The target is the DNA primase DnaG from Nanoarchaeum equitans.

Target sequence: MAKFAPVQYKYIIKAEFEIDGIVDREDIIGAIFGQTEGLLGMELDLRELQKQGKLGRIEVEYKRVGNKTIGTITIPTSLKAVETSLIAAAIETVDRVGPAKARFRVKEIVDVRSSKREYIRNRAKELFVQLLSKTAPDIEELRRELEEAYYSKQLIEYGEEKLPAGPLVEKSDEIILVEGRADVVNLVKHGILNVLGMNGINIPKSVVELSKRKKVTLFIDGDRGGELVLRNLLAAGADIDYVAVAPPGREVEELTNKEILKALKSKIPLEQYIKNLRISINNDENKEKYKELLSKVFDTKKAIVFDEQFNIIDEKPLEEIDKLPSAYGIAIDKILDNETYAKIKGKYQLILALDSNVNAQERVITLKDIQ

Starting nanobody, numbered sequentially along the chain: EVQLVESGGGVVQPGGSLRLSCAASGFSFSSYYLYWYRQAAGIERELIASISRGGETNYVDSVKGRFTISRDNSENTMYLQMNSLRAEDTGLYYCAAKSYTYDKNPQLYEYWGQGTLVTVSS

Co-folded model of the target and the binder:
């Protein structure tokens, strides 16, 4: 017997059944456990859930009508709505009790703790039983699909751009700003409801306006793309107060609850984040070489390619940049844009430019980075 | 070897009584639902009585109150006590045992006897 402390039940599954024969009560209960075993994986196995106190005792009421057994079952659960709905759907797959054919149908899932009408209505609409009875899937993949659909519907649209947002974005004095919709969904899933997303590299006017009246924490991926988002926000005039950064190499949309909370707790003032970026460049032993090469190309309308010792190999006007040979690096007298990057992509390991509008795969160092 | 063997059939006058037995060998009745079926000439075999593993019984209306099904798991035997017999009770009486497993290879196990003849004639 499991020694877990019982928890308060949240939902009650009520199902009807019709059995083509006279059967014992214990065989009705045995069929429910036996025919759902392994169907929902270990985490939602009914015997395991009952041992853990997350599933109550199955209560059965029935009567005999001719050679049939007709009745109802009641199953209390302390699980969340999604898991309760999966279990309810699995019960509808029970098609035998003892030697007799059987049909089970979930009539309702009752919210035990809520007397609030709107909460009960929302959960009743989410009877997933019909959808799950038609699916023979990887249960972990199905669980993710149901969670995505559920949390996506809790998002609101913000501003004229109809930006993805959590439901508390307008009511909160503090906003968490993320790059896109997938990031918003992940944060809302983990209980962060004052979140606002953007449309990638285009900075919405509504974001800039909101940043001037609320405290904003920018939550960015742990790579170079996150730095580009910050630069674009600042160029657009947004008032960013703090920066939170996902772990190195991780994206905000993929973070666990623990990683999200840790990153948000470790947020730093914008000024300090910018200072940390400048310190990283200042510790590069080749910084003076970058300055020298950029100074040589500045206001010349040319590009210069150089070797690993920073010796100049070739030099051409910017119009002929595609004619320069591959080398260790290139310095250009312009802002690195998509057109220019397309002509030099993959030819160099290091790009020195006046500024950058591109998330390049190569290392990019700009005049601002050297100061 | 798995077998069900009925016995106790015979010729009886209307209003008389017979007791049918069904004995199992090669398996135990204790995990099985047990049944009596009847087949009259020219008619499909019909279920007339059933008894669950826990002893719950059911009867078709035409025999209710006159027939009694019982089981003795220790003797691996099922019985049908037939009282107040009528001419329409004439037929071949079969026993059956059925069980369903829910494990990794779910399946219905069912065994049938060969039948025992009951004739009710004046």
């Amino acid at each position: 017997m499991a020694k877990f402390a019982p928890v308060q039940y949240k939902y009650i599954i009520k199902a009807e059944f019709e059995i083509d024969g006279i059967v014992d009560r214990e065989d009705i209960i045995g069929a429910i456990f036996g025919q759902t075993e392994g169907l929902l994986g270990m985490e939602l196995d009914l015997r395991e859930l009952q041992k853990q106190g997350k599933l109550g005792r199955i209560e059965v009421e029935y009567k005999r009508v001719g050679n049939k057994t007709i009745g109802t079952i009641t199953i209390p659960t302390s699980l969340k709505a999604v898991e309760t709905s999966l279990i309810a759907a699995a019960i509808e797959t029970v098609d035998r009790v003892g030697p007799a054919k059987a049909r089970f149908r979930v009539k309702e899932i009752v919210d035990v703790r809520s007397s609030k009408r709107e909460y009960i209505r929302n959960r009743a609409k989410e009877l997933f039983v019909q959808l799950l009875s038609k699916t023979a899937p990887d249960i972990e993949e199905l669980r993710r699909e149901l969670e995505e659909a559920y949390y996506s519907k809790q998002l609101i649209e913000y501003g004229e751009e109809k930006l993805p947002a959590g439901p508390l974005v307008e009511k909160s004095d503090e906003i968490i700003l993320v790059e896109g919709r997938a990031d918003v969904v992940n944060l809302v899933k983990h209980g962060i409801l004052n979140v606002l997303g953007m449309n990638g590299i285009n900075i919405p006017k509504s974001v800039v306006e909101l940043s001037k009246r609320k405290k904003v924490t920018l939550f960015i991926d742990g790579d170079r793309g996150g730095e580009l988002v910050l630069r674009n926000l600042l160029a657009a005039g947004a008032d960013i107060d703090y920066v939170a950064v996902a772990p190195p190499g991780r994206e905000v949309e993929e973070l666990t609850n623990k990683e999200i909370l840790k990153a948000l707790k470790s947020k730093i003032p914008l000024e300090q984040y910018i200072k940390n970026l400048r310190i990283s460049i200042n510790n590069d032993e080749n910084k003076e070489k970058y300055k020298e090469l950029l100074s040589k190309v500045f206001d010349t309308k040319k590009a210069i390619v150089f070797d690993e010792q920073f010796n100049i190999i070739d030099e051409k006007p910017l119009e002929e940049i595609d004619k320069l040979p591959s080398a260790y690096g290139i310095a250009i007298d312009k802002i690195l844009d998509n057109e220019t990057y397309a002509k030099i992509k993959g030819k160099y390991q290091l790009i020195l430019a006046l500024d950058s509008n591109v998330n390049a795969q190569e290392r990019v160092i700009t005049l601002k980075d050297i100061q | 070897e798995v077998q069900l063997v009925e016995s106790g059939g015979g010729v009886v006058q209307p209003g008389g009584s017979l007791r049918l037995s069904c004995a199992a060998s090669g398996f135990s009745f204790s995990s099985y639902y047990l049944y009596w079926y009847r087949q009259a000439a020219g008619i499909e075999r019909e279920l007339i009585a059933s008894i669950s593993r826990g002893g719950e019984t059911n009867y078709v209306d035409s025999v209710k109150g006159r027939f009694t099904i019982s089981r003795d798991n220790s003797e691996n035997t099922m019985y049908l006590q037939m009282n107040s017999l009528r001419a329409e009770d004439t037929g071949l009486y079969y026993c059956a045992a059925k069980s369903y497993t829910y494990d990794k290879n779910p399946q219905l196990y069912e065994y049938w006897g060969q039948g025992t003849l009951v004739t009710v004639s004046s």

However plausible they look, all the structures and binding effects here are computed, not measured.

## Candidate 1: D103G + K104R

The D103G + K104R mutant should bind the target about as well as the starting design, which remains the running best. Neither CDR3 residue has a steady target contact beforehand. Afterwards, G103 only grazes target G34 and R104 still has no partner, so the change in charge seems to have little to act on.

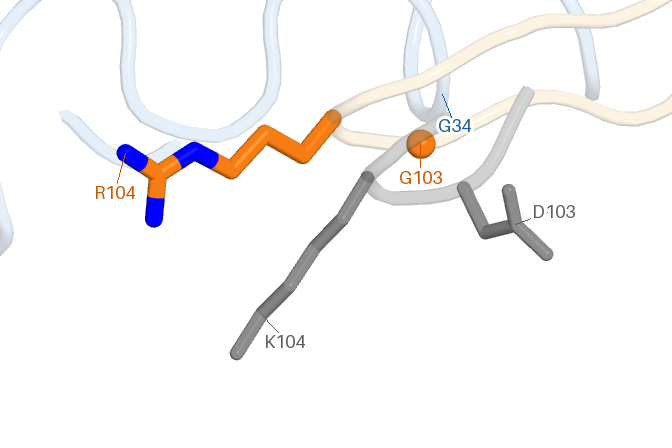
D103G + K104R near target G34, with old side chains in gray, new ones in orange and target residues in blue. These views use one predicted model apiece and draw its polar contacts as dashes; the discussion ignores those that don't recur across predictions.

## Candidate 2: S31N + D103G

The S31N + D103G variant is predicted to gain a little affinity, and both substitutions are carried forward. Binder position 31, in CDR1, makes no lasting contact as serine or asparagine, while G103 again brushes target G34. These contacts don't explain the gain or show which substitution is responsible.

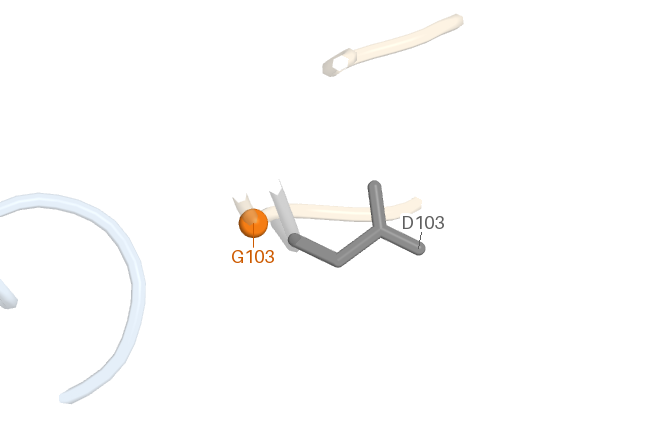
D103G, with no target residue close enough to draw.

## Candidate 3: N31S + S50Y

Here N31S + S50Y is examined. Predicted binding is diminished, so the pair is dropped. Position 31 stays out of contact. In CDR2, S50 only skims target I22 and N67, whereas Y50 rests against I22 and hydrogen bonds to its backbone. However, the binder also shifts on the target, which suggests that accommodating the large ring costs more than its contacts return.

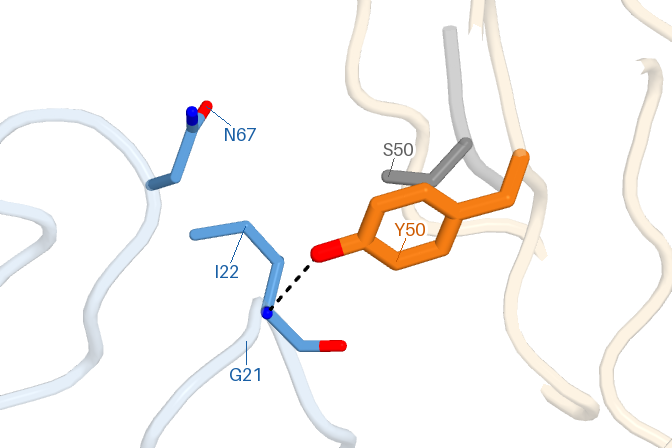
S50Y beside target G21, I22 and N67.

## Candidate 4: N31S + T101R

With N31S + T101R, the binder is expected to bind about as strongly as the running best, which stays in place. Neither position engages the target steadily before or after. The new CDR3 arginine could form a salt bridge in principle, but it finds no acidic partner on the target.

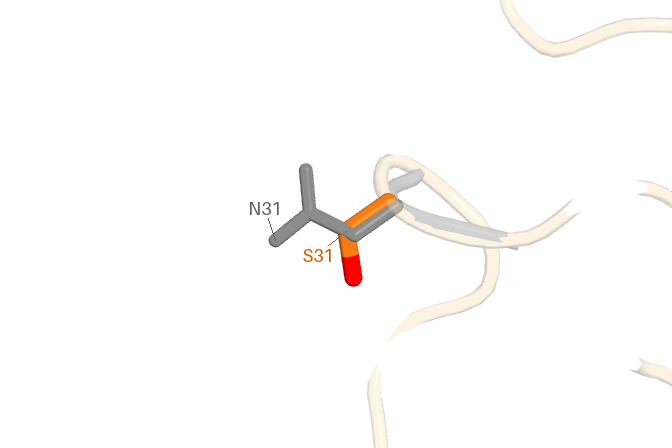
N31S, with no target residue near enough to be shown.

## Candidate 5: N31S + S50A

The N31S + S50A mutant should bind much as the running best does, and it is not kept. Where S50 lightly touches target I22 and N67, A50 packs against I22, and binder N58 picks up a contact with target R64. Position 31 remains uninvolved. The serine hydroxyl at position 50 looks dispensable, and a methyl group is a reasonable neighbour for isoleucine.

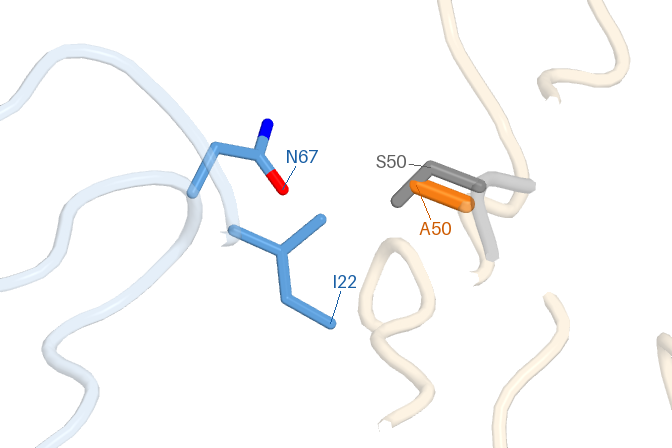
S50A beside target I22 and N67.

## Candidate 6: N31S + L108W

The N31S + L108W variant loses a great deal of predicted affinity and is discarded. In CDR3, L108 sits against target P99. W108 keeps that contact and reaches target R96, while binder Y102 gains packing with target G30, so the contacts alone don't account for the loss. Since N31S also appears in two neutral candidates, suspicion falls on the tryptophan, whose rigid indole may fit poorly where leucine sits comfortably.

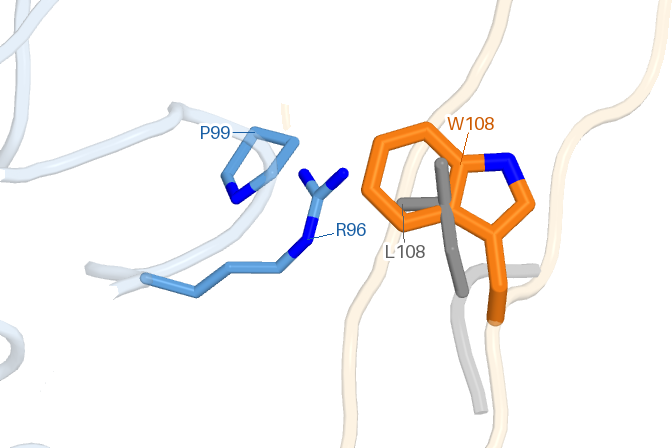
L108W with target R96 and P99.

## Candidate 7: N31S + S50T

The next pair is N31S + S50T. Computed binding is slightly enhanced, making this the running best, which now differs from the start by S50T + D103G. Like serine, T50 only grazes target I22 and N67, and binder N58 loses its hydrogen bond to N67, so the contacts offer no clear reason.

Candidates 3, 5 and 7 differ only at position 50, however, and threonine fares best among them. Its small branched side chain may suit the space beside target I22 without crowding it.

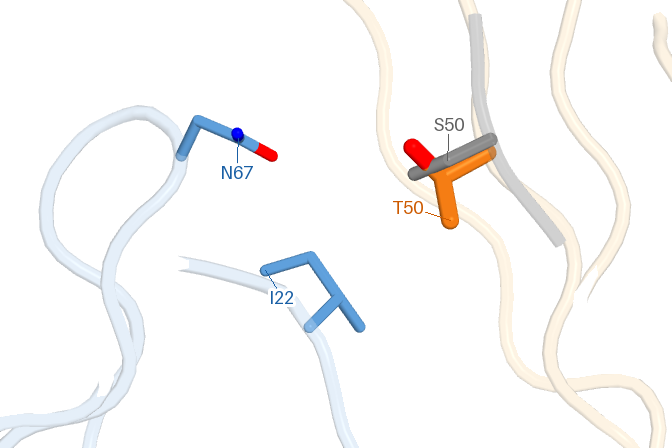
S50T next to target I22 and N67.

## Candidate 8: T50S + Y100W

If the binder takes T50S + Y100W, it is predicted to bind far less strongly, so neither substitution is kept. Position 50 stays marginal, retaining a faint touch on target I22 but not N67. The larger change is in CDR3, where Y100 lies against target R96 and G98, while W100 lies against D27, G98 and P99.

Binder Y102 also loses both its packing with target Q35 and its hydrogen bond to the G98 backbone. A likely reading is that the bigger ring settles differently and unseats its neighbour, though the tryptophan is not tested alone.

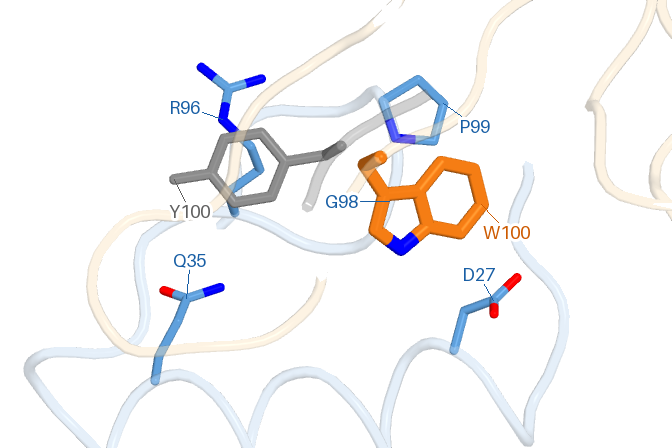
Y100W among target D27, Q35, R96, G98 and P99.

## Candidate 9: G54S

The G54S mutant should bind about as avidly as the running best, which is unchanged. In CDR2, G54 already hydrogen bonds to target D24 through its backbone. Serine keeps that bond and adds one from its hydroxyl. The extra bond may do little more than repay the cost of taking those polar groups away from water.

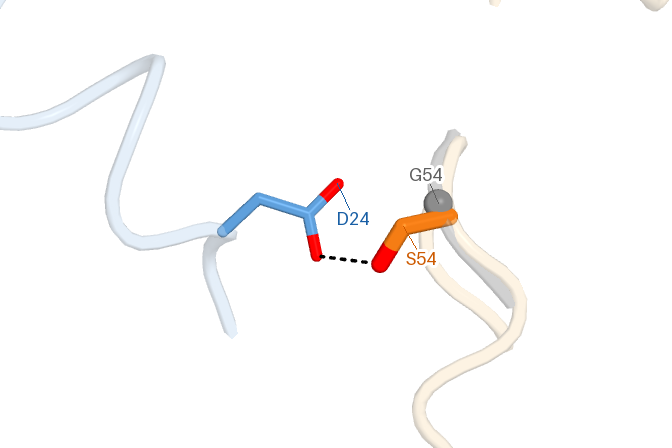
G54S with target D24.

## Candidate 10: S30R + T50S

The S30R + T50S variant roughly keeps its predicted affinity and is not adopted. Position 30 in CDR1 has no stable target contact with either side chain, and S50 skims target I22 and N67 just as T50 does. Serine's being tolerated here adds to the suspicion that Y100W drives the loss in candidate 8.

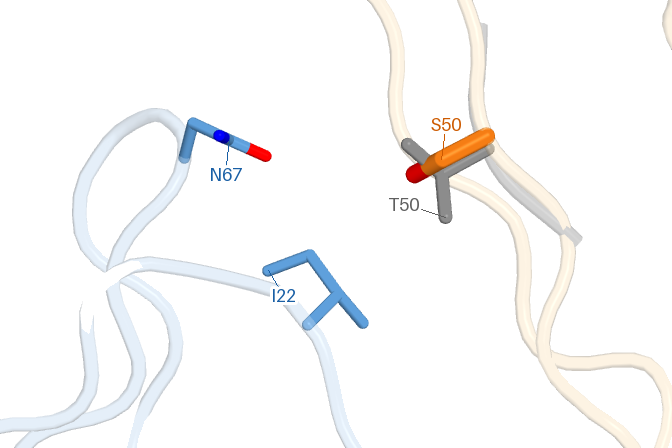
T50S beside target I22 and N67.

## Candidate 11: Y32N + T50S

Here the substitutions are Y32N + T50S. Modelled binding is diminished, and the running best stands. Neither Y32 nor N32 holds a contact with the target, position 50 keeps its light touches, and binder N58 regains its hydrogen bond to target N67. None of that explains a loss. One possibility is that the Y32 ring supports the binder's own loops, including the adjacent Y33, which contacts target V23, D24, D27 and P99.

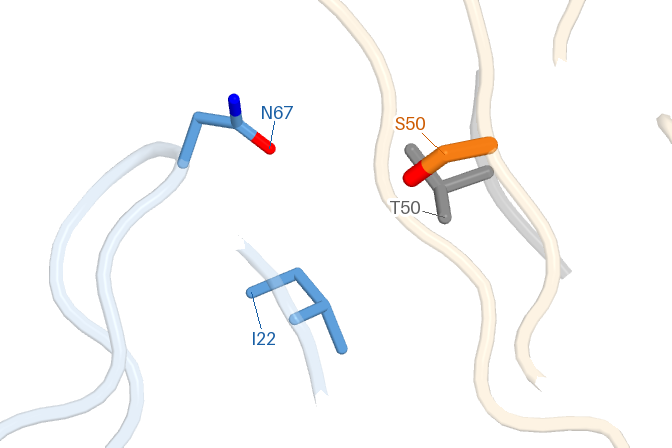
T50S with target I22 and N67.

## Candidate 12: S52T + G54S + N58Y

If CDR2 is changed by S52T + G54S + N58Y, the binder is expected to bind more strongly, and all three substitutions enter the running best. S52 offers only a hydrogen bond to target D24, whereas T52 keeps it and also packs against I22, V23 and D24. S54 again adds a side-chain bond to D24. N58 contacts target I22 and hydrogen bonds to the G66 backbone; Y58 gives up that bond and lies across I22, G66 and N67. Binder T50 now settles against I22 as well.

The added methyl and ring plausibly enclose the hydrophobic I22 better while preserving the polar bonds to D24. G54S is neutral alone, which points toward the other two substitutions or the combination, but their shares can't be separated.

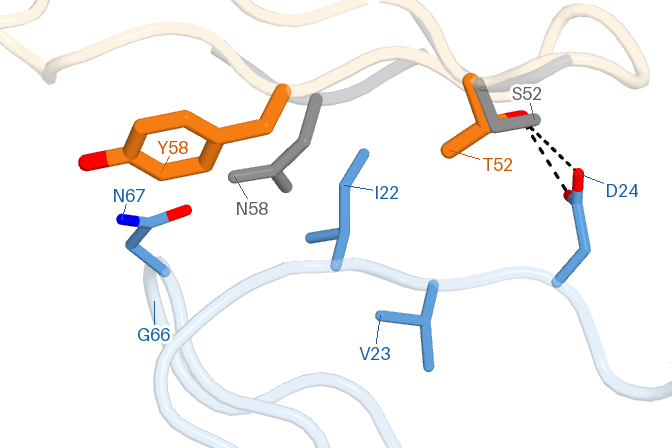
N58Y and S52T with target I22, V23, D24, G66 and N67.

## Candidate 13: Y35L + T57M

The Y35L + T57M mutant should bind less avidly than the running best and is set aside. Binder Y35 has a glancing contact with target P99 that L35 lacks, while position 57 merely brushes target I22 as either threonine or methionine. So small a change at the interface hardly explains the result. Either original residue may help hold the binding loops in shape.

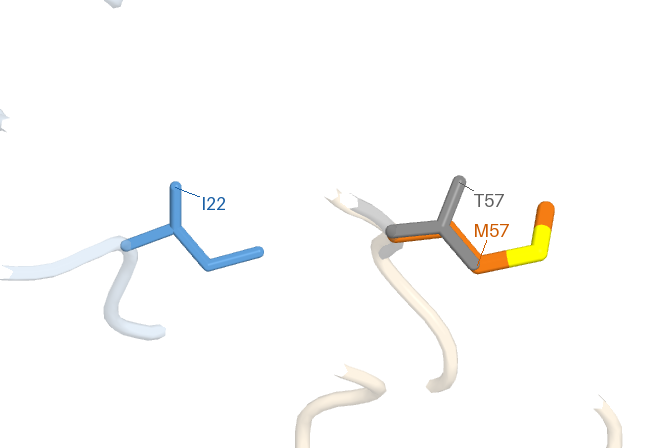
T57M near target I22.

## Candidate 14: S28T + T50Y

The S28T + T50Y variant is predicted to lose a little affinity and is not carried forward. Position 28 has no steady contact either way. T50 packs against target I22, while Y50 packs against both I22 and N67 and hydrogen bonds to N67 and the I22 backbone. As in candidate 3, tyrosine here adds contacts without improving the design, perhaps because the site is too tight for a ring.

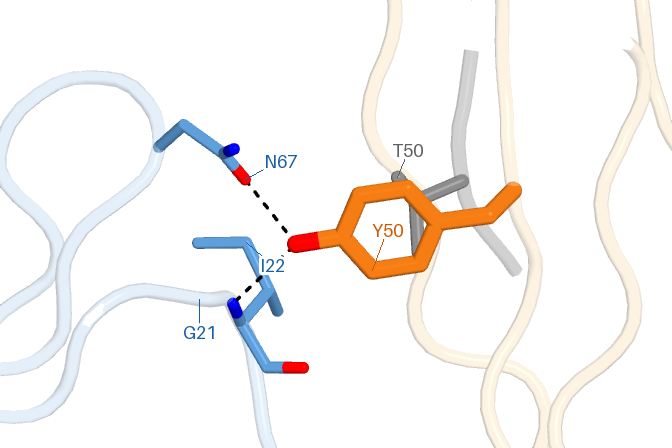
T50Y beside target G21, I22 and N67.

## Candidate 15: T50S + S54G + S99R

Here T50S + S54G + S99R is examined. Predicted binding is essentially unaffected, so the running best stays. S50 loses threonine's packing against target I22, and G54 keeps only the backbone bond to target D24. In CDR3, S99 grazes target P99, while R99 has no lasting contact. Unless opposing effects cancel, these lost contacts seem to matter little.

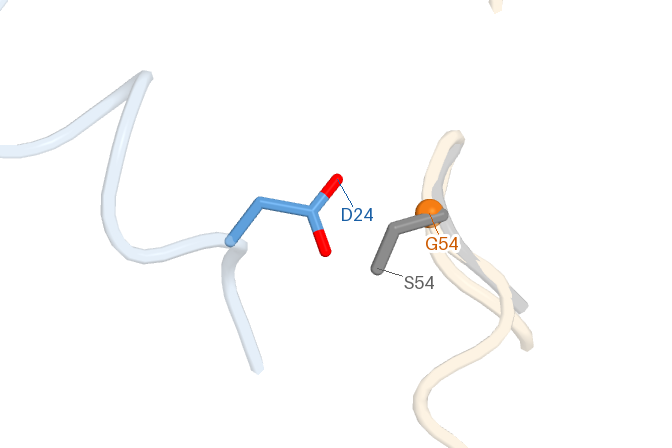
S54G with target D24.

## The best design and what the target wants

The best design overall is candidate 12, which carries S50T + S52T + G54S + N58Y + D103G relative to the start. It is predicted to bind far better than the starting nanobody, and its interface is modelled with confidence.

Final sequence: EVQLVESGGGVVQPGGSLRLSCAASGFSFSSYYLYWYRQAAGIERELIATITRSGETYYVDSVKGRFTISRDNSENTMYLQMNSLRAEDTGLYYCAAKSYTYGKNPQLYEYWGQGTLVTVSS

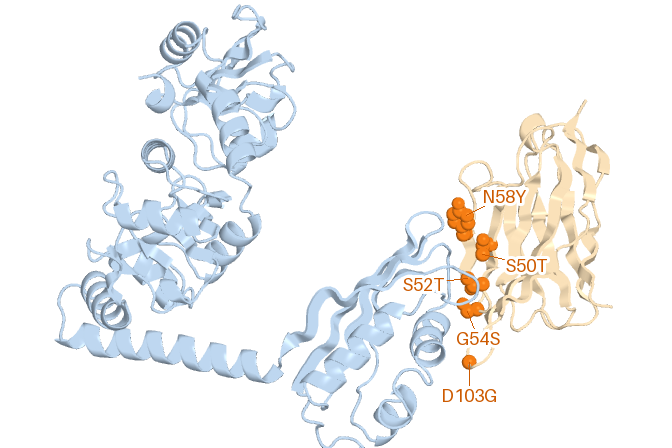
The final complex, with the target in pale blue, the binder in pale orange and the side chains that differ from the start as orange spheres.

The predictions favor a CDR2 that combines hydrogen bonds to target D24 with close packing around target I22. In the best design that means threonine at binder positions 50 and 52 and tyrosine at 58. The backbones of binder residues 53 and 54 also bond to D24, and either glycine or serine serves at 54. Binder R53 forms a salt bridge with target D27, and binder E56 forms one with target R64, although it also sits near the like-charged D24.

The rest of the interface comes from the starting design. Binder Y33 spans target V23, D24, D27 and P99, while binder K98 and L108 rest against P99. Binder Y100 covers target R96 and G98, and binder Y102 lies on the helical A31, G34 and Q35 while bonding to the G98 backbone. Binder positions 33, 53, 56, 98 and 102 are never varied, so the case for them rests on modelled contacts alone.

The predictions argue against tyrosine at binder position 50 and, from paired substitutions, against tryptophan at 100 or 108, Y32N, and Y35L + T57M. Candidates that add arginine without a target partner show no benefit. Overall, they favor compact side chains at 50 and 52, an aromatic ring at 58, and keeping the CDR3 tyrosines and leucine that already fit around target G98 and P99.